Researcher: The target is a plasmid stabilization system protein from Methanomicrobiaceae, with this sequence: MAFRLSYSSSARHALKKIPREISLRLVSELKSLAEEKDPAFFLKNLHGFDNPPLYSLRIGRYRAVMSVLDDVMIIHVIEIGHRSSVYRRF

The starting binder is a nanobody of 126 residues: QVQLQESGGGLVQAGGSLRLSCAASGSTLSTNINGWYRQAPGKEREFVAGINWNDRLLYADSVKGRFTISRDNAKNTVYLQMNSLKPEDTAVYYCAVRRSPPGGYRRGHPGSWDYWGQGTQVTVSS

Modelled complex:
């Protein structure tokens, strides 16, 4: 059963601002993950986030940070991969 | 360079068991996604079982309850215990390593996503 993709407003804004090559790859990879039986199996856990877990997908210097819940993947942030904006939000 | 070597294949009667091993060099298996795939003659290679860096397990529906994947980090080896074997399990079994997220890239190695072993034949007679 496929997962629904949901992008936060922050993530949608980032997709418009980051290099188009990167945004296209991110969207393509996220769509492919949403077709998996268990998308979280393929995703890296973010250290320090266990309840609920957060996951990341990196393309180039950028990463998408997300939750994987029942039937939805929620893309919370897309940012340069070593920045810590995630810790301010969660 | 990642090198993967499978062993443990062979001929077995239906209902029997085999244990496949995949020894890795050039990469630490515990930091990657490890899996077993199989390919029967005339068919596409298909996913069988996987284990990720957090020991999360994933099985194809056709093998769930009969096959068990495990990993020995000290030996850098992944195993596939195959019980209750059926003739339809006959295939060449491949060990594979997939780069961990994000994006499947490792730093310094863009585009290196999957590594495969040479395969080991499993034949299940009726």
């Amino acid at each position: 059963m496929a997962f629904r993709l949901s992008y936060s407003s922050s993530a949608r804004h980032a997709l418009k601002k980051i290099p188009r090559e990167i945004s296209l790859r991110l969207v393509s990879e996220l769509k492919s993950l949403a077709e998996e039986k268990d998308p979280a199996f393929f995703l890296k856990n973010l250290h320090g986030f266990d309840n609920p877990p957060l996951y990341s997908l990196r393309i180039g210097r950028y990463r998408a940070v997300m939750s994987v819940l029942d039937d939805v993947m929620i893309i919370h942030v897309i940012e340069i991969g070593h920045r810590s904006s995630v810790y301010r939000r969660f | 360079q990642v090198q993967l070597q499978e062993s443990g294949g062979g001929l077995v009667q239906a209902g029997g068991s085999l244990r496949l091993s995949c020894a890795a060099s050039g990469s630490t298996l515990s930091t990657n996604i490890n899996g077993w795939y199989r390919q029967a003659p005339g068919k596409e290679r298909e996913f069988v079982a996987g284990i990720n860096w957090n020991d999360r397990l994933l099985y194809a529906d056709s093998v769930k309850g009969r096959f068990t994947i495990s990993r020995d980090n000290a030996k850098n080896t992944v195993y596939l215990q195959m019980n209750s074997l059926k003739p339809e399990d006959t295939a060449v079994y491949y060990c594979a390593v997939r780069r961990s997220p994000p994006g499947g890239y490792r730093r310094g190695h863009p585009g290196s996503w999957d590594y495969w072993g040479q395969g080991t034949q499993v034949t299940v007679s009726s």

Where do they meet?

Modeller: All the structures here are computed models, and the binding outcomes are predictions drawn from them, not measurements. Numbering runs sequentially along each chain, without an antibody scheme.

The site spans target Lys37 to Asn45, a short helix bearing Phe41 and Phe42 and the loops on either side. Binder Ile33 in CDR1 and Leu58 in CDR2 rest against both rings. Also in CDR2, Asn52 hydrogen bonds to the backbone of target Phe41, Trp53 lies against target Leu43 and Lys44, and Asn54 hydrogen bonds to target Asn45. Salt bridges join binder Arg56 to target Asp38 and binder Asp61 to target Lys37.

Researcher: What does Arg56Leu do in the binder's CDR2?

Modeller: Predicted binding is reduced, so the starting design stays. Arginine lies against target Asp38 and Phe41 and pairs with the aspartate's charge. Leucine cannot form that salt bridge, a plausible cost, but the mutant's placement is too uncertain to describe its contacts.

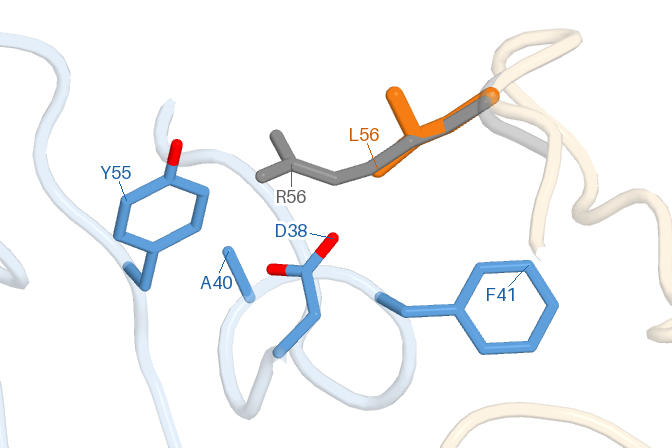
Binder Arg56Leu with target Asp38, Ala40, Phe41 and Tyr55, showing the old side chain in gray, the new one in orange and target residues in blue. Dashes in these pictures mark polar contacts in a single prediction; only those that persist from model to model count as bonds in the text.

Researcher: And Pro102Val + Gly108Leu, both in CDR3?

Modeller: Predicted binding is greatly improved, and this becomes the best design so far. Neither original residue holds a steady contact. Now Val102 sits against target Glu29 and Ile59, and Leu108 against target Phe42, suggesting a gain from burying nonpolar surface.

The binder also shifts on the target. Its Gly103 backbone hydrogen bonds to target Glu29, its Arg107 forms a salt bridge with that glutamate, and its Asn54 gains a hydrogen bond to the backbone of target Leu43. Binder Lys64 is no longer near the like charge of target Lys37. With so much changing together, neither mutation can take the credit alone.

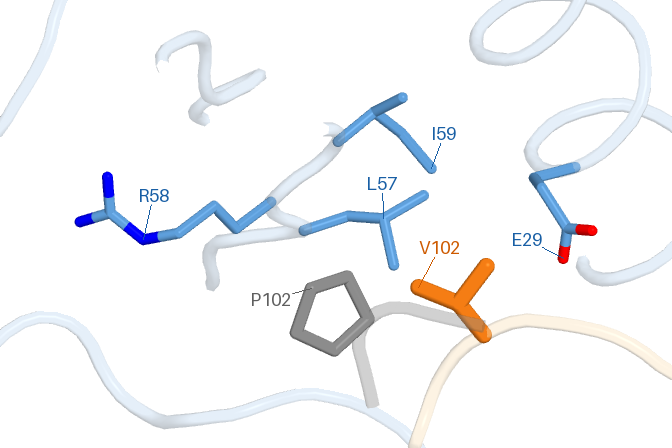
Binder Pro102Val near target Glu29, Leu57, Arg58 and Ile59, with the old binder overlaid on the new pose.

Researcher: With that pair carried forward, how does Ile51Met in CDR2 fare?

Modeller: It leaves predicted binding essentially unchanged and is not kept. Isoleucine and methionine both only graze target Phe41, so exchanging these hydrophobic side chains seems to matter little to the interface.

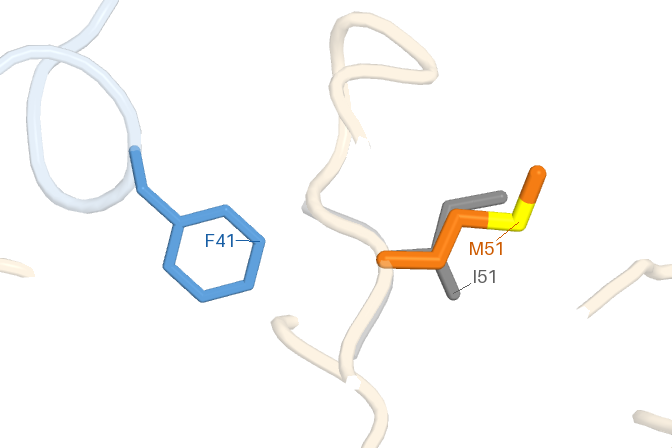
Binder Ile51Met beside target Phe41.

Researcher: What about Ile51Asn + Arg56Leu?

Modeller: This mutant has sharply reduced predicted binding. Position 51 still just brushes target Phe41. Leu56 keeps arginine's contact with target Ala40 and Phe41, but loses the salt bridge to Asp38 and a hydrogen bond to target Tyr55. A polar residue at 51 might also unsettle the nanobody's own packing, though the two effects cannot be separated here.

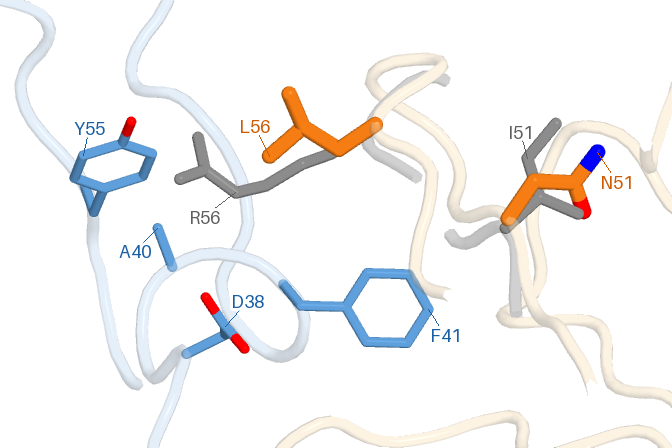
Binder Ile51Asn + Arg56Leu with target Asp38, Ala40, Phe41 and Tyr55.

Researcher: What happens next door, with Asn52Val?

Modeller: Predicted binding is greatly reduced. Asn52 rests on target Phe41 and hydrogen bonds to its backbone. Valine is close in size but has no polar side-chain group to make that bond. This is a likely explanation only, as the mutant has no reliable modelled position.

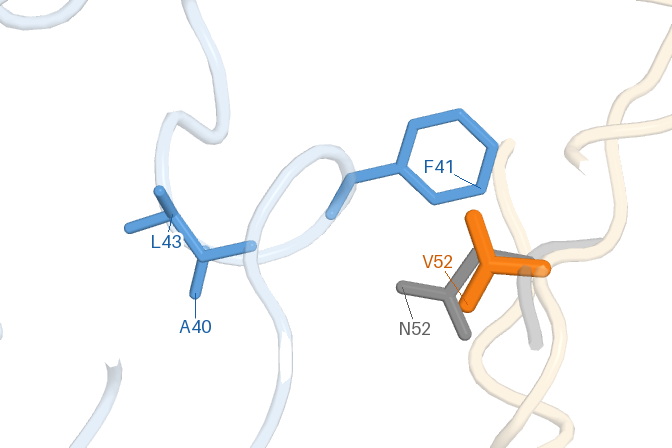
Binder Asn52Val near target Ala40, Phe41 and Leu43.

Researcher: And Asn54Asp, in the same loop?

Modeller: Predicted binding is improved, and Asp54 joins Val102 and Leu108 in the best design so far. Asparagine hydrogen bonds to target Asn45 and the backbone of target Leu43. Aspartate stays against Asn45 but bonds to that residue's backbone instead. A carboxylate is a good acceptor for a backbone NH, which may explain the gain. Nearby target Lys44 could also favor a negative charge, although no salt bridge appears in this mutant.

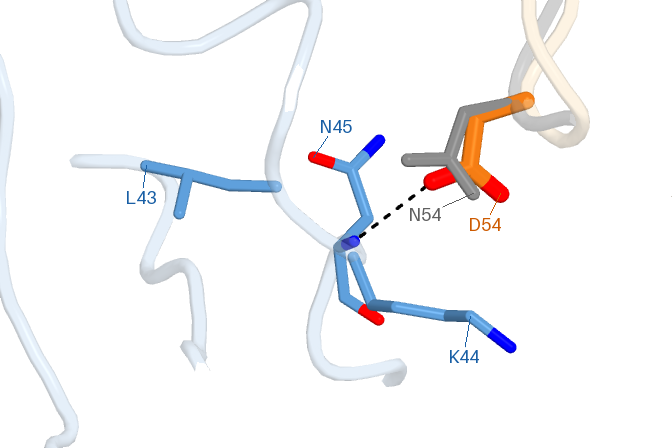
Binder Asn54Asp alongside target Leu43, Lys44 and Asn45.

Researcher: On that design, what does Arg106Asn do in CDR3?

Modeller: There is no appreciable change in predicted binding, so Arg106 stays. The arginine has no consistent partner on the target, and asparagine only skims target Glu36. Binder Arg107 gains contact with target Ser32, apparently to little effect.

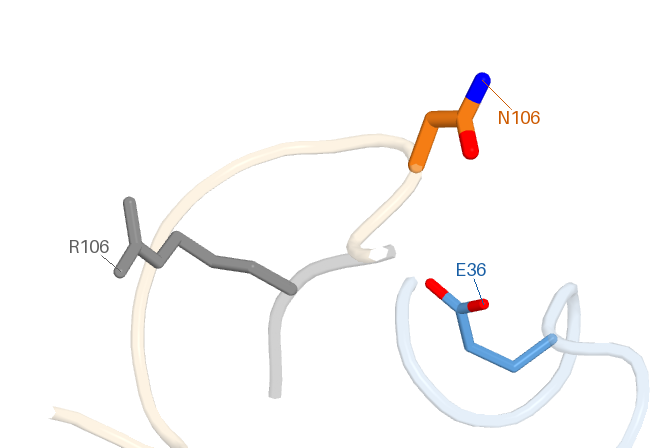
Binder Arg106Asn near target Glu36, with the old binder superimposed on the new pose.

Researcher: How about Ile33Phe + Arg56Gln, across CDR1 and CDR2?

Modeller: Together they reduce predicted binding. Phe33 reaches target Phe41 and Phe42, whereas isoleucine in this design meets only Phe41. Gln56, however, gives up the salt bridge to target Asp38 and makes only glancing contact with target Ala40, Phe41, Leu43, Asn45 and Tyr55. A hydrogen bond from the backbone of binder Tyr59 to target Lys37 also goes.

Binder Asp54 gains a salt bridge with target Lys44, and binder Leu58 meets target Asp38, but these do not appear to compensate. Losing arginine is a reasonable suspect, though the effect of Phe33 alone is unknown.

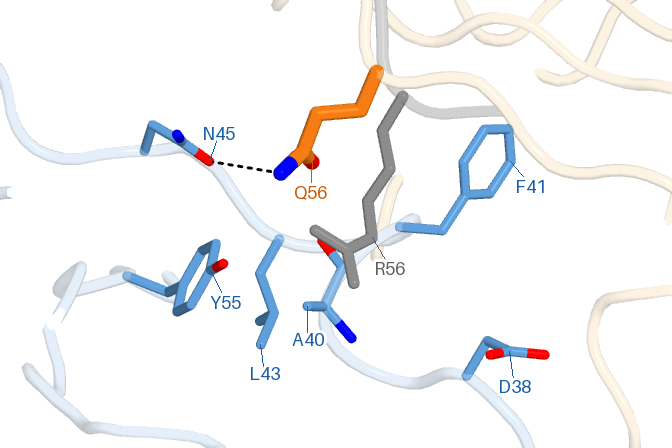
Binder Arg56Gln among target Asp38, Ala40, Phe41, Leu43, Asn45 and Tyr55.

Researcher: What comes of Arg106Asn + Ser112Asn in CDR3?

Modeller: Predicted binding stays about the same, and neither is carried forward. As before, Asn106 grazes target Glu36 and binder Arg107 settles against target Ser32. Position 112 has no stable target contact with either side chain, consistent with this mutant behaving like Arg106Asn alone.

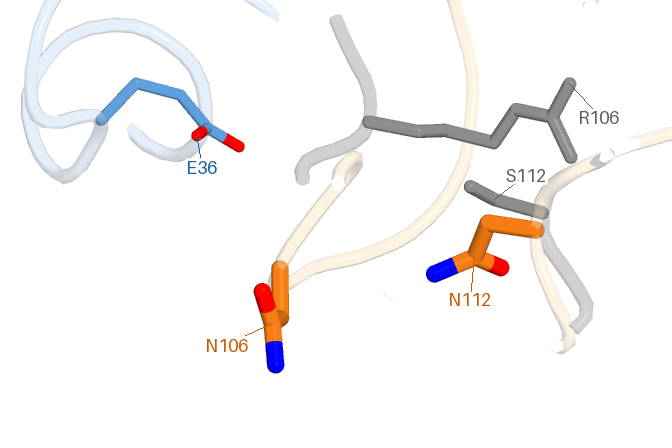
Binder Arg106Asn + Ser112Asn with target Glu36, the old binder overlaid on the new pose.

Researcher: And Arg56Ile?

Modeller: That reduces predicted binding. Isoleucine still lies against target Phe41, but the Ala40 contact and Asp38 salt bridge disappear, as does the bond between binder Tyr59 and target Lys37. Binder Leu58 and Arg107 pick up contacts with target Asp38 and Ser32, respectively. As a single mutation, this supports the inference that hydrophobic contact cannot replace arginine's reach and charge here.

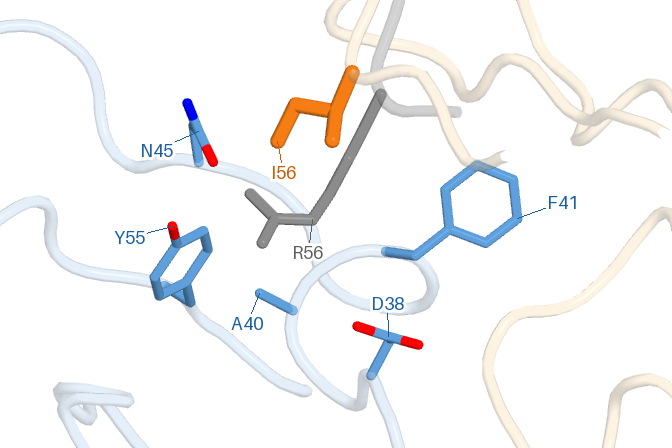
Binder Arg56Ile with target Asp38, Ala40, Phe41, Asn45 and Tyr55.

Researcher: What does Gly50Ile do at the start of CDR2?

Modeller: Predicted binding is strongly reduced. Glycine scarcely reaches target Phe41, while isoleucine presses against it. Meanwhile binder Asp54 loses both its hydrogen bond and its packing with target Asn45, and binder Tyr59 loses its bond to target Lys37. The added bulk probably takes space the ring needs and keeps CDR2 from seating properly.

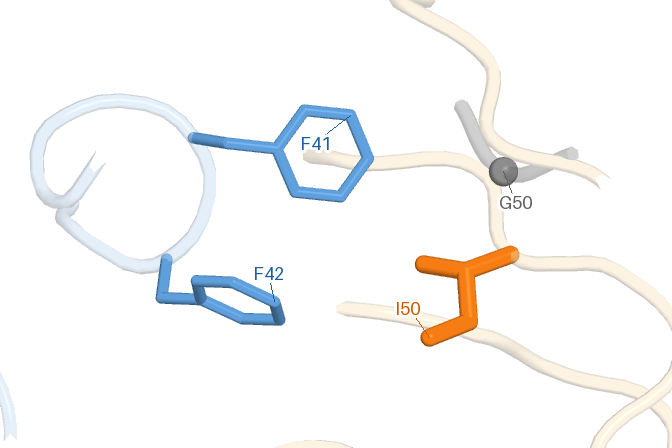
Binder Gly50Ile beside target Phe41 and Phe42.

Researcher: How does Ile33Lys + Tyr105Pro, in CDR1 and CDR3, compare?

Modeller: Its predicted binding is much reduced. The contacts do not explain why: position 33 still lies against target Phe41, and 105 still brushes target Ser32. Placing lysine's charge in a hydrophobic patch could be costly, or proline could distort CDR3.

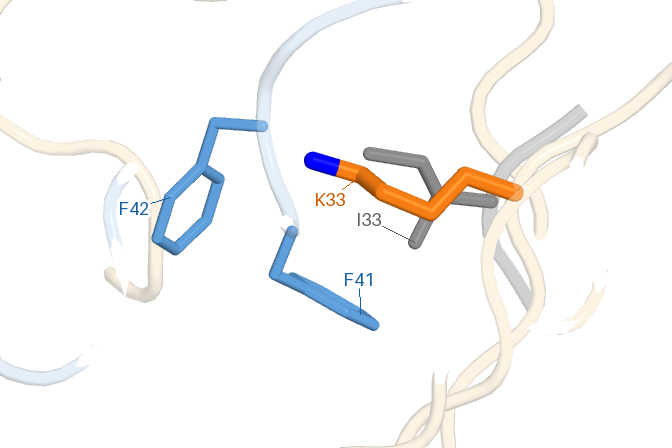
Binder Ile33Lys near target Phe41 and Phe42.

Researcher: And Gly104Leu + Tyr105Pro?

Modeller: Predicted binding is about unchanged, so the best design so far stands. Gly104 lightly touches target Glu29, whereas leucine finds no lasting contact. Pro105 skims target Ser32, as tyrosine does, and also Glu36. Proline being tolerated here points toward Lys33 as the previous mutant's problem, without proving it.

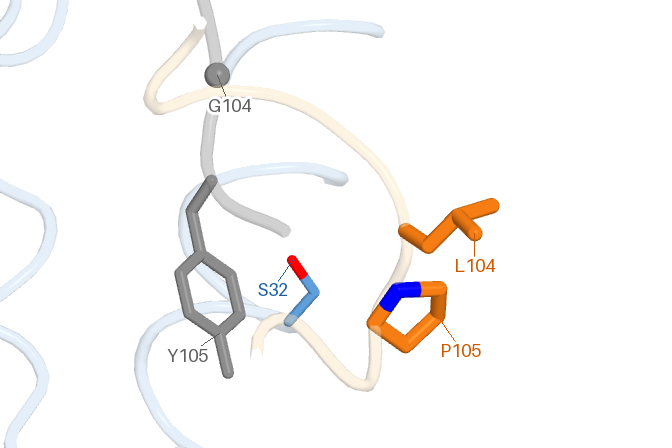
Binder Gly104Leu + Tyr105Pro near target Ser32, with the old binder superimposed on the new pose.

Researcher: What about Gly50Ala + Tyr59Phe in CDR2?

Modeller: The pair reduces predicted binding. Ala50 makes fuller contact with target Phe41 than glycine does, while Phe59 loses the hydrogen bond to target Lys37. That bond uses the binder's backbone, so removing tyrosine's hydroxyl would not break it directly. Gly50Ile loses it too, suggesting that even a methyl at 50 may displace the loop, although Phe59 could contribute.

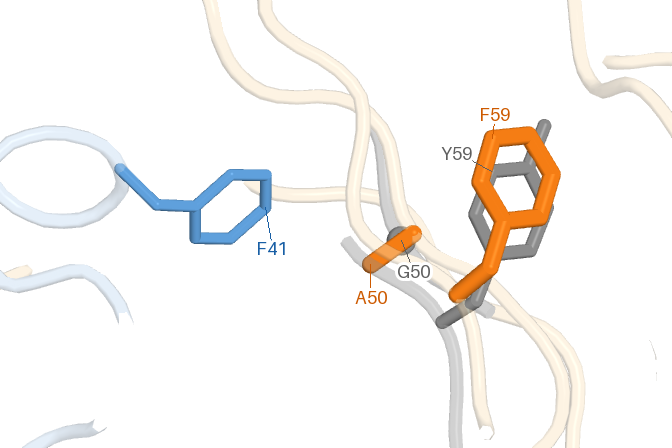
Binder Gly50Ala + Tyr59Phe with target Phe41.

Researcher: What is the effect of Leu108Arg in CDR3?

Modeller: A large reduction in predicted binding. Leucine sits against target Phe42, but arginine only brushes that ring and target Glu36. The backbone of binder Gly104 gains a hydrogen bond to target Glu29, while that of binder Tyr59 loses its bond to target Lys37. The likely lesson is that Phe42 is better covered by a nonpolar side chain than a charged one.

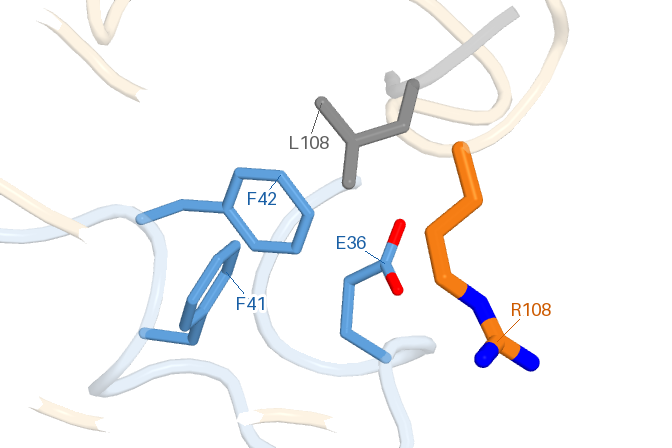
Binder Leu108Arg near target Glu36, Phe41 and Phe42.

Researcher: And Arg56Phe + Leu58Val in CDR2?

Modeller: Predicted binding is reduced for this mutant. Phe56 preserves contact with target Ala40 and Phe41, and Val58 keeps leucine's contact with Phe41 while adding target Asp38. The salt bridge to Asp38 is gone, however, along with the bond from binder Tyr59 to target Lys37. This fits the other replacements of Arg56, though valine's share is unresolved.

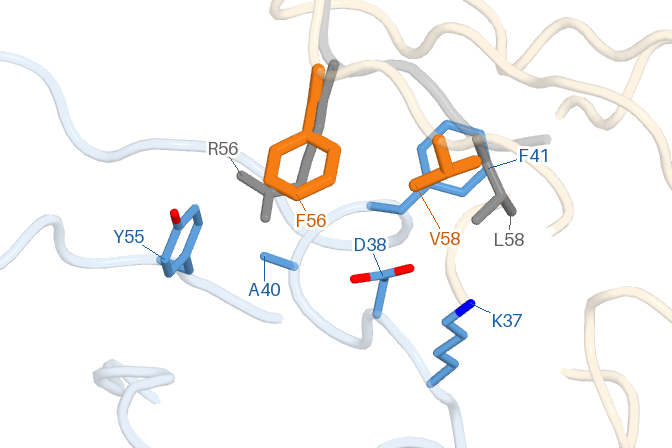
Binder Arg56Phe + Leu58Val with target Lys37, Asp38, Ala40, Phe41 and Tyr55.

Researcher: Which design is best overall?

Modeller: The one carrying Asn54Asp + Pro102Val + Gly108Leu. Its predicted binding is greatly improved over the start, with moderate confidence in the modelled interface. Its sequence is: QVQLQESGGGLVQAGGSLRLSCAASGSTLSTNINGWYRQAPGKEREFVAGINWDDRLLYADSVKGRFTISRDNAKNTVYLQMNSLKPEDTAVYYCAVRRSPVGGYRRLHPGSWDYWGQGTQVTVSS

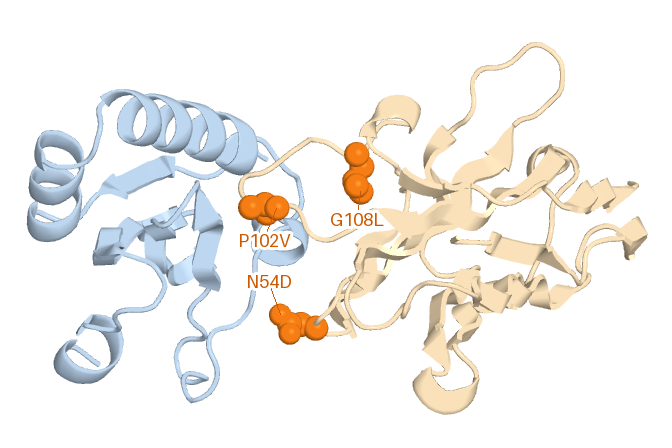
The whole final complex, with the target in pale blue, the binder in pale orange and the side chains that differ from the start as orange spheres.

Researcher: So what does this target want from a binder?

Modeller: The predictions favor hydrophobic cover for target Phe41 and Phe42, bordered by well-placed polar contacts. Binder Ile33 and Leu58 cover Phe41, while binder Trp53 and Leu108 cover Phe42. Val102 arrives with Leu108, but is not among the final model's main contacts, and its own contribution is unknown.

Around that patch, they favor binder Asn52 and Asp54 for bonding to the target backbone at Phe41 and Asn45, and the long, positive Arg56 opposite target Asp38. Binder Asp61 and the Tyr59 backbone hold target Lys37.

They argue against adding bulk at binder Gly50, replacing Arg56 with a neutral residue, making position 52 nonpolar, or putting a positive charge at 108 and probably 33. The changes seen at binder 104, 106 and 112 offer little. Extra contact with the target's rings does not improve predicted binding when the surrounding hydrogen bonds or salt bridge are lost along the way.